Researcher: The target is an SseB protein N-terminal domain-containing protein from Streptomyces, possibly just one domain of it. Its sequence is: MHARELRAMAELGEFRRSRVLLPMGATPGADGTEAPLTVDLGGVRWILAFSGEPALARFALARGEAGRAWPYRGVWGAALLDAAVPTVTAATGMPCGVLVDAADGARGLVLPPVTGVVPDAVAVDGPADGDAERERDGEERR

The starting design is a 71-residue minibinder: SDEDFKDGIISLFPIGFPYGIRINFEINPKTKKKRARVIQEGEDTEEARRVLRLLKRIGEELFEYVISLNQ

Here is the predicted structure of the unmutated complex.
């Protein structure tokens, strides 16, 4: 296993055990539910998450929205990947990933909707055909 | 030329475990041309190729978005 793969595994694990800020949509009462802030890029819906208030503030500044108060929640990275991502995919029919600290360039983290990152059921490279109980690991085309 | 590419590198993590795929987004500072350079350090499997094609498709829009936020 190469050193870069070991760092990527460690970064995912650290993200999953970390608490991140999840800005919520601008009009939560309009839909009767509160939804995370997202952006659609490349046919994927991306939940925007932030490692802390300074990172969220840099994002707001880059958007020209520095004077706006963004409501946000603290969530565990694991809950974001394992619960919020599938919820978004179920609601939209779109693959869903996570962008962490998007305004911070190379210091940001991109979590694409692939196996090993998001649950297999909502990964773009997961079980290819619409089966409910495809679970034999390693023998399918994936 | 191609050796002038630098800056704007964004690592896509974690990807392809065990696929070993990483995508660097680079900007030539002279011409402002952009490229996605794919690095595959894992086995060349059908699953890895599928993920690679997907990441190439979405990576360009993701790169443009991140650049727009960083000026």
């Amino acid at each position: 296993m190469h050193a870069r793969e070991l760092r990527a595994m460690a970064e995912l694990g650290e993200f999953r055990r970390s608490r991140v800020l999840l800005p919520m949509g601008a009009t939560p009462g309009a839909d009767g539910t509160e939804a995370p802030l997202t952006v659609d890029l490349g046919g994927v819906r991306w939940i925007l998450a932030f490692s802390g208030e300074p990172a969220l503030a840099r994002f707001a500044l880059a958007r020209g929205e520095a004077g706006r108060a963004w409501p946000y929640r603290g969530v565990w990275g694991a809950a974001l990947l394992d619960a919020a991502v599938p919820t978004v995919t179920a609601a939209t029919g779109m693959p869903c990933g996570v962008l962490v600290d998007a305004a911070d360039g190379a210091r940001g983290l991109v979590l694409p909707p692939v196996t090993g990152v998001v649950p297999d059921a909502v990964a773009v490279d997961g079980p290819a055909d619409g089966d409910a109980e495809r679970e034999r690991d390693g023998e399918e085309r994936r | 030329s191609d050796e002038d590419f630098k800056d704007g590198i964004i690592s896509l993590f974690p990807i392809g475990f065990p696929y070993g795929i990483r995508i660097n987004f680079e900007i030539n500072p002279k011409t402002k041309k952009k490229r996605a350079r794919v690095i595959q350090e894992g086995e060349d499997t059908e699953e890895a190729r599928r993920v690679l094609r997907l990441l190439k498709r979405i990576g360009e829009e993701l790169f443009e978005y991140v650049i727009s936020l960083n000026q």

What is the site like?

Modeller: It is a largely hydrophobic surface of strands, bordered by helices and loops. The binder lays its helix across it, with further contacts from its strands and loops. All structures and outcomes here are computed predictions, with no binding measurements behind them. Each step is compared with the reference, the best design so far.

Researcher: What does N70Y do at the end of the binder's helix?

Modeller: It is predicted to weaken binding. N70 only grazes target A103 and G105, and with tyrosine the binder cannot be placed reliably. The ring may be too bulky beside that loop.

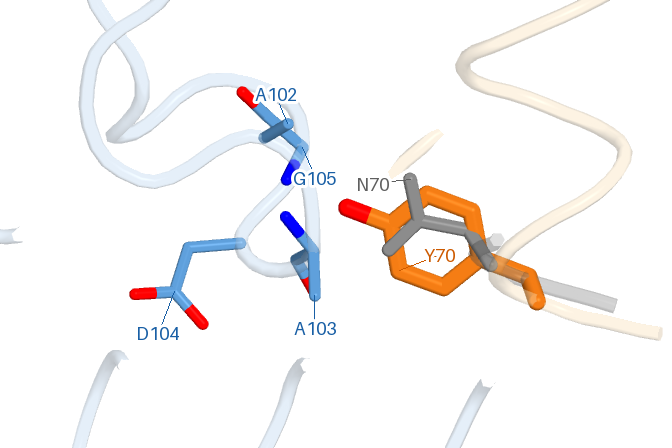
N70Y near target A102 to G105, with the old side chain gray, the new one orange and target residues blue. Only one of the repeated predictions is pictured each time, with dashes for its possible hydrogen bonds; the text follows the consensus of the predictions, so the two can differ.

Researcher: And N70V?

Modeller: Predicted binding is about the same. Valine rests against target A103, so a compact side chain seems to fit, though without benefit. N70 stays.

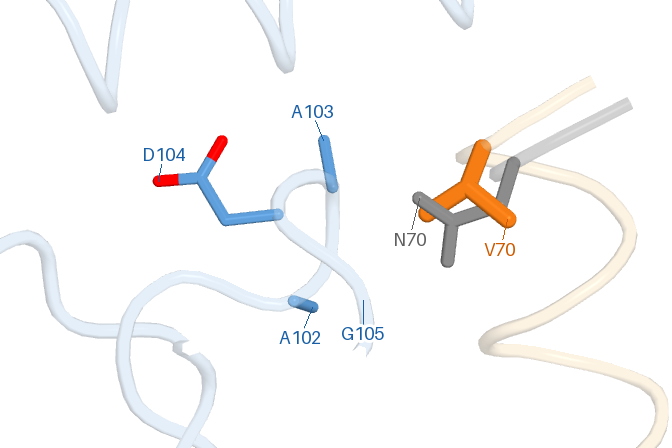
N70V beside target A102, A103, D104 and G105.

Researcher: What about E46L, early in the helix?

Modeller: The modelled interface is essentially unchanged. Neither side chain keeps contact with the target, and the replacement is dropped.

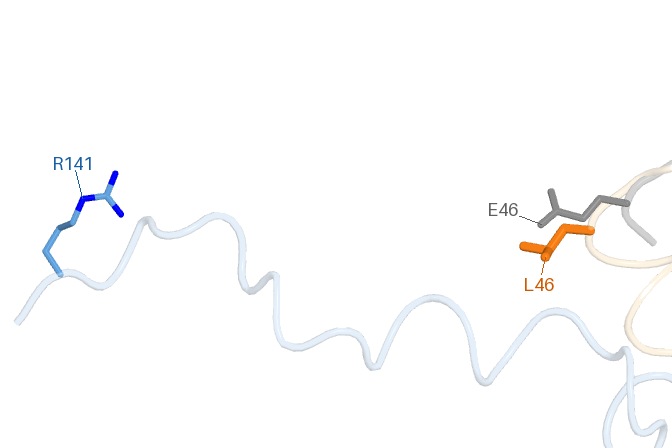
E46L with target R141.

Researcher: Suppose I10L in the first strand is paired with L69W in the helix?

Modeller: The modelled interface deteriorates, leaving the pose uncertain. Binder I10 only brushes target G105 and A106, whereas L69 nestles among target F59, A62, R63, A102 and A103. Tryptophan may overfill that pocket, but neither replacement is isolated.

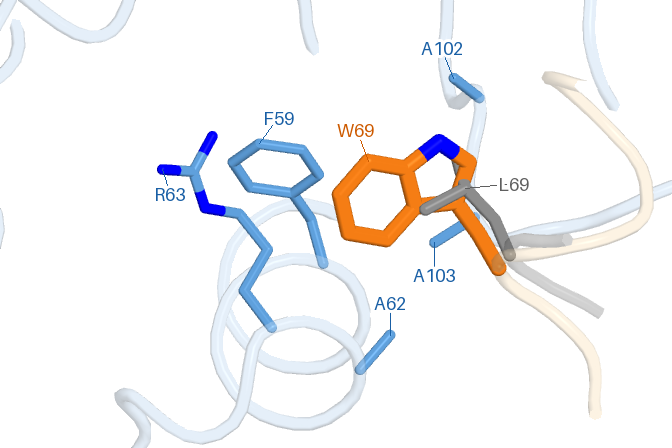
L69W among target F59, A62, R63, A102 and A103.

Researcher: How do E61V and Y65G, both helical, fare?

Modeller: They are predicted to weaken binding greatly, and no dependable pose emerges. In the reference, E61 lies against target L41 and G42 and hydrogen-bonds to the G42 backbone, while Y65 covers target V39, L41 and L99. Glycine offers no such cover, valine cannot make that bond, and both may destabilize the helix.

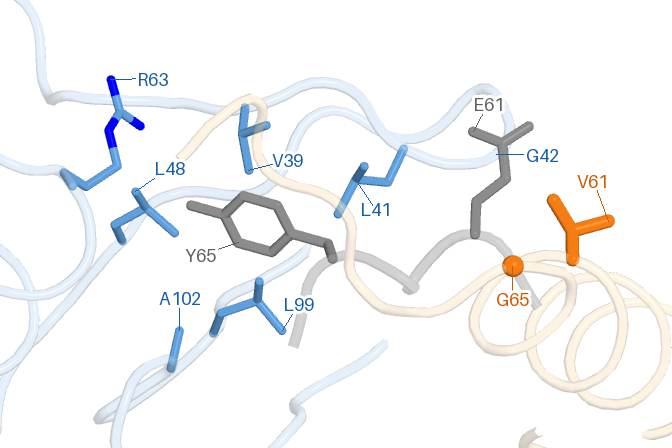
Y65G and E61V overlaid on the reference pose, near target V39, L41, G42 and L99.

Researcher: What of E47D and N70D, at opposite ends of the helix?

Modeller: Predicted binding holds level. Position 47 has no lasting contact either way, and D70 only skims target A103. Binder I10 and Y19 gain packing on target A106 and D125 respectively, but the starting design remains the reference.

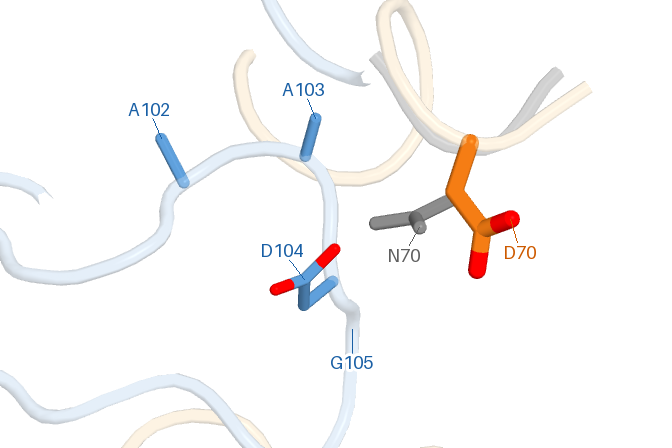
N70D beside target A102 to G105.

Researcher: And E47F with Y65V?

Modeller: The modelled interface deteriorates sharply, and the binder's placement becomes unclear. As E47 has no stable contact to lose, I suspect that short, branched valine cannot replace Y65 over target V39, L41 and L99. The phenylalanine could also contribute.

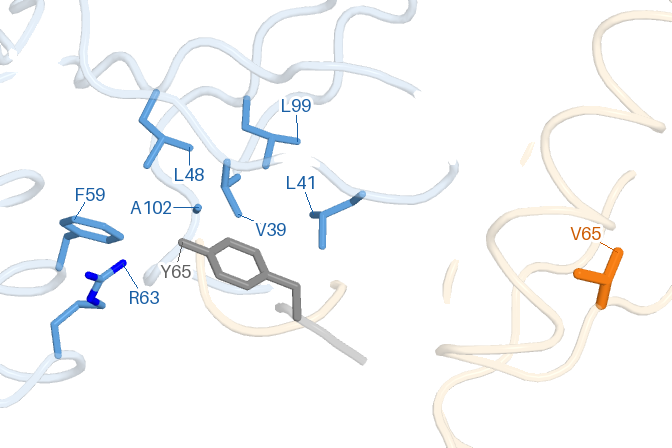
Y65V overlaid on the reference pose, near target V39, L41 and L99.

Researcher: What happens with L62V, in the helix?

Modeller: It is predicted to strengthen binding greatly, and this becomes the reference. Leucine touches target L99 and V110; valine keeps L99 and meets target L41 and W46 instead of V110. The smaller side chain may seat the helix better on these strands, even though binder I58 loses its packing on target G42 and E61 its hydrogen bond there.

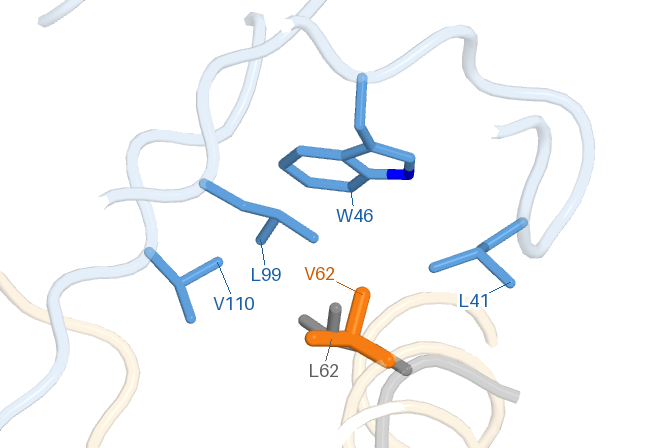
L62V among target L41, W46, L99 and V110.

Researcher: Further along the helix, what about V66A with L69G?

Modeller: The modelled interface deteriorates severely, with no trustworthy pose. V66 lightly touches target A102 and G105, while L69 fills the space between target F59, A62, A102 and A103. Trimming both plausibly empties that pocket and loosens the helix end.

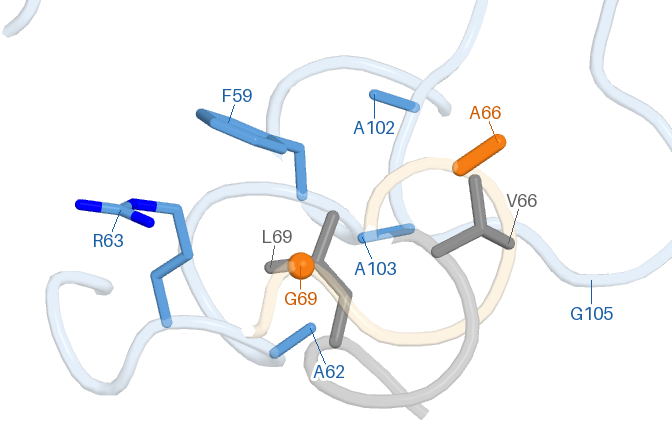
L69G and V66A near target F59, A62, A102, A103 and G105.

Researcher: How does L54Y do, mid-helix?

Modeller: The modelled interface improves, and Y54 is carried forward. Both side chains lean on target V124, which the broader ring may cover more fully. Binder R22 also loses an unfavorable approach to target R4, while V62 loses contact with target L41, so the cause is not clear-cut.

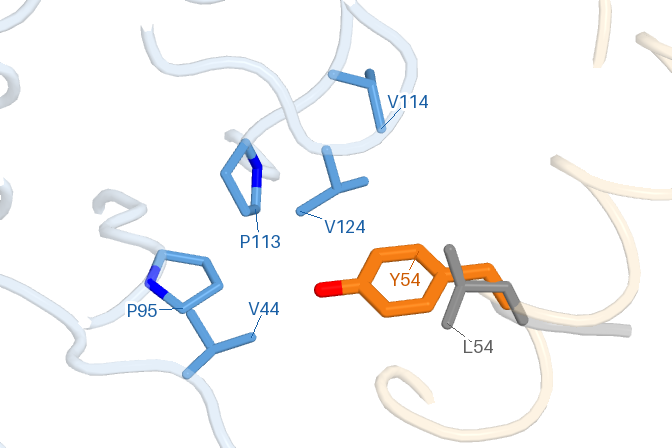
L54Y with target V44, P113, V114 and V124.

Researcher: And P18K, in the loop after the first strand?

Modeller: Predicted binding barely changes. Proline sits against target T115, which lysine only grazes, while binder Y54 picks up target V114. The reference keeps P18.

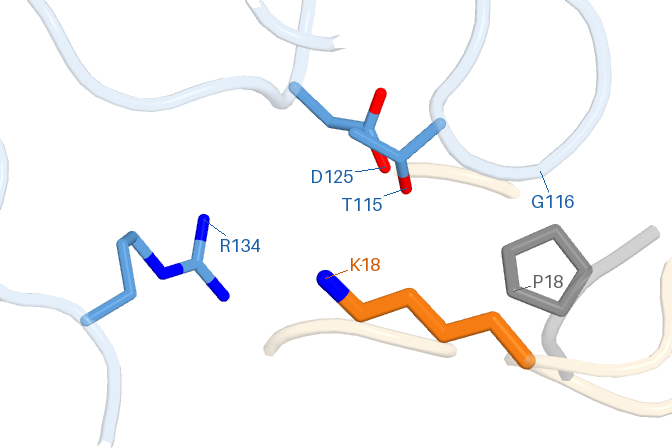
P18K near target T115, G116 and D125.

Researcher: What if P18K comes with I10M?

Modeller: That pair is predicted to weaken binding. Position 10 trades target G105 for V110, and K18 holds no contact where proline meets target T115. Since P18K alone is neutral on this reference, methionine, or its combination with lysine, seems responsible.

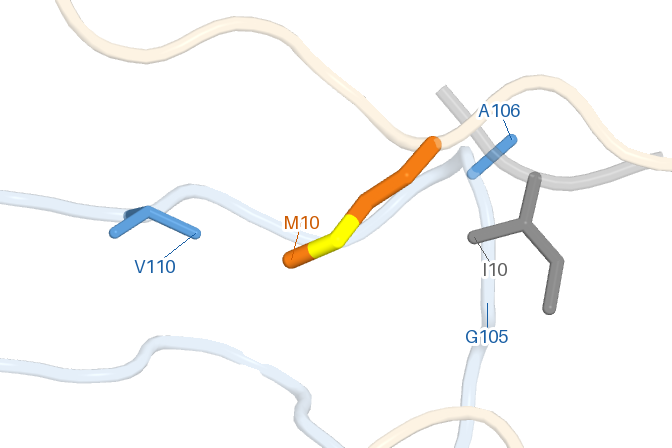
I10M with target G105, A106 and V110.

Researcher: What about D7E, G16A and F17P, in and around the first strand?

Modeller: Together they are predicted to strengthen binding, and all enter the reference. Position 7 stays clear of the target, and position 16 swaps a glancing contact with target V117 for one with A8. Where F17 lies on target P112, P17 tucks against target A8, M9, L12 and V117.

The binder shifts: its S11 and F13 form backbone hydrogen bonds with target G105 and G108, and its own L12 reaches G108. Binder I10, V51 and I58 let go of target G105, D125 and V44 respectively. Better strand pairing may outweigh those losses, but no single replacement can take the credit.

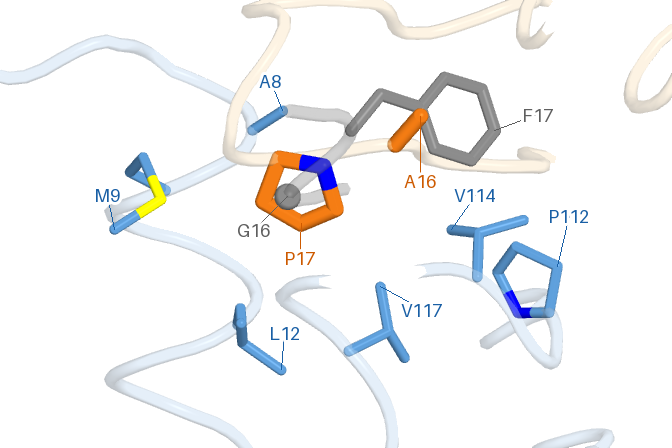
F17P and G16A among target A8, M9, L12, P112 and V117.

Researcher: How about P14V in that strand, together with P18K?

Modeller: The modelled interface improves, so both are kept. V14 contacts target V110 just as proline does. Position 18 moves from target G116 to lie against T115 and hydrogen-bond with it, and binder V51 regains target D125. Valine suits a strand better than proline, and the altered loop may now suit lysine; either could matter.

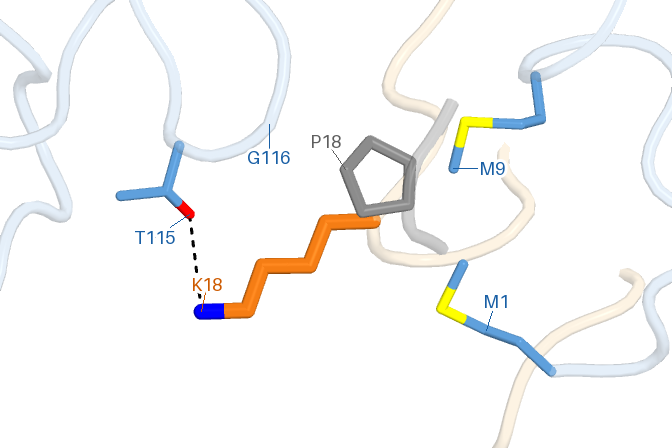
P18K near target M9, T115 and G116.

Researcher: What do S11Y, L12Q and I15M do in the same strand?

Modeller: They are predicted to weaken binding. Position 11's backbone pairing moves from target G105 to A106, and binder Q12 keeps target V110 but loses G108. M15 retains much of isoleucine's packing, but not target L111 or the backbone bond to V110. Binder F13's bond to target G108 and R22's salt bridge to target E11 also go, suggesting that the strand sits less well.

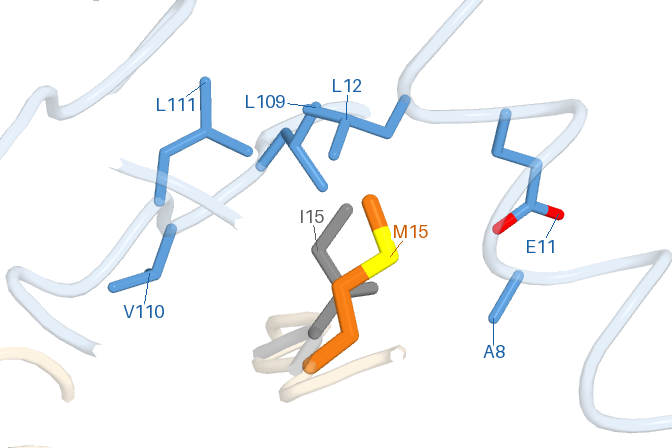
I15M among target A8, E11, L12, L109, V110 and L111.

Researcher: And R22A in the second strand, with Y65I?

Modeller: The modelled interface is comparable, and neither is adopted. Alanine gives up packing on target R7 and E11 and the E11 salt bridge, while I65 keeps only target L41. Binder P17 loses target A8 and M9, but binder L12 gains target L109 and F13 gains target R4 and E5, which may compensate.

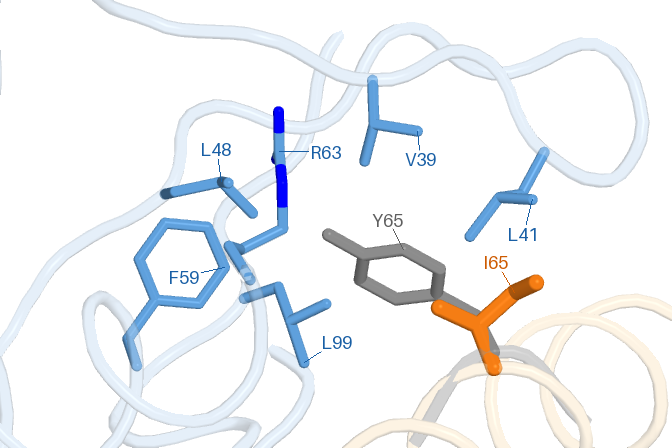
Y65I near target V39, L41 and L99.

Researcher: What follows from A16L, Y19R and Y54S, across strand, loop and helix?

Modeller: The modelled interface deteriorates markedly. Position 16 stays peripheral, and R19 replaces tyrosine's hydrogen bonds to target T115 and D125 with a D125 salt bridge. S54 no longer reaches target V114 or V124, and binder K18 loses its bond to T115. Lost hydrophobic cover and lost loop bonds are both plausible causes.

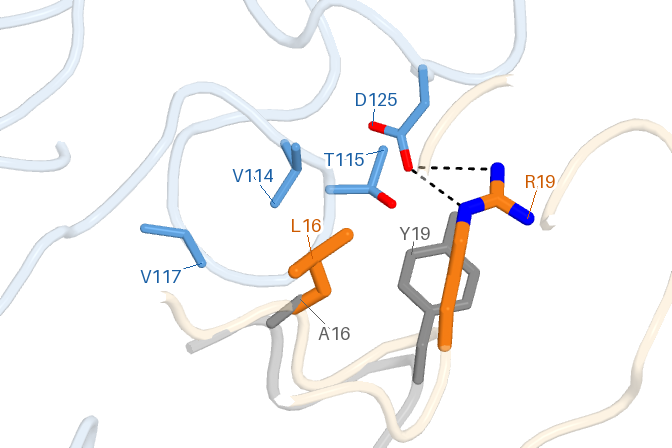
Y19R and A16L near target V114, T115, V117 and D125.

Researcher: And E41I in a loop, with Y65L and L69V in the helix?

Modeller: Predicted binding stays about level, so the reference stands. Position 41 remains at the fringe, near target L6. L65 keeps only target L41, and V69 holds target A62, A102 and A103 but not F59. Binder R57 adds a hydrogen bond to the backbone of target G42. Smaller hydrophobic residues apparently suffice in this setting.

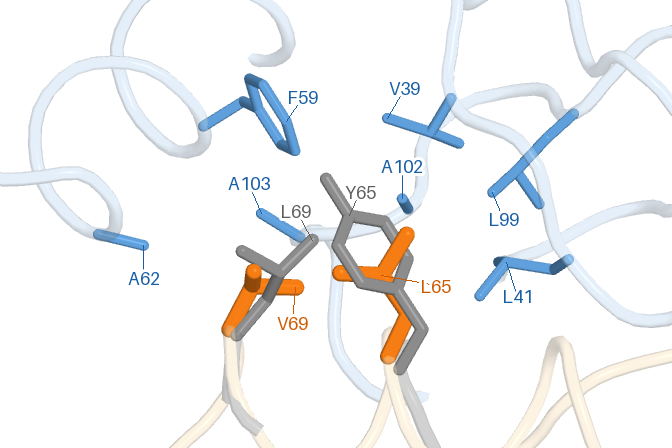
L69V and Y65L near target V39, L41, F59, A62, L99, A102 and A103.

Researcher: Which design ranks best overall?

Modeller: The one carrying D7E, P14V, G16A, F17P, P18K, L54Y and L62V. Its modelled interface is confidently placed and far better than the starting one. Its sequence is: SDEDFKEGIISLFVIAPKYGIRINFEINPKTKKKRARVIQEGEDTEEARRVLRYLKRIGEEVFEYVISLNQ

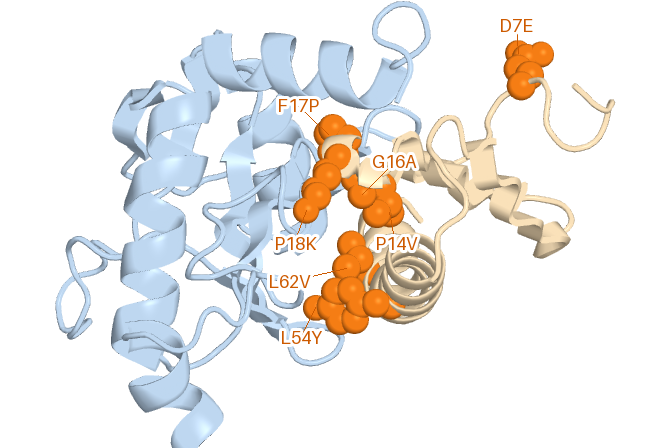
The whole final complex, with the target pale blue, the binder pale orange and side chains that differ from the start as orange spheres.

Researcher: So what does this target want from a binder?

Modeller: The predictions favor a helix with a hydrophobic face of well-matched side chains. The clearest preferences, both over leucine, are valine at 62, against target L41, W46 and L99, and tyrosine at 54, over target V114 and V124. Position 65 appears to need a sizeable hydrophobe reaching target L41: tyrosine serves, as do isoleucine and leucine in the later combinations. At 69, leucine or valine fits beside target A62, A102 and A103.

They also favor a strand, binder positions 11 to 15, whose backbone pairs with target G105, G108 and V110, with I15 lodged against target A8, L12 and L111. In the following loop, P17 supplies compact nonpolar packing, while K18 and Y19 offer hydrogen bonds to target T115, and Y19 to D125 as well.

The predictions argue against tyrosine at 70. They also disfavor variants with glycine or valine at 65, glycine or tryptophan at 69, serine at 54, methionine at 10 or disturbed strand pairing, though those warnings all rest on combined replacements.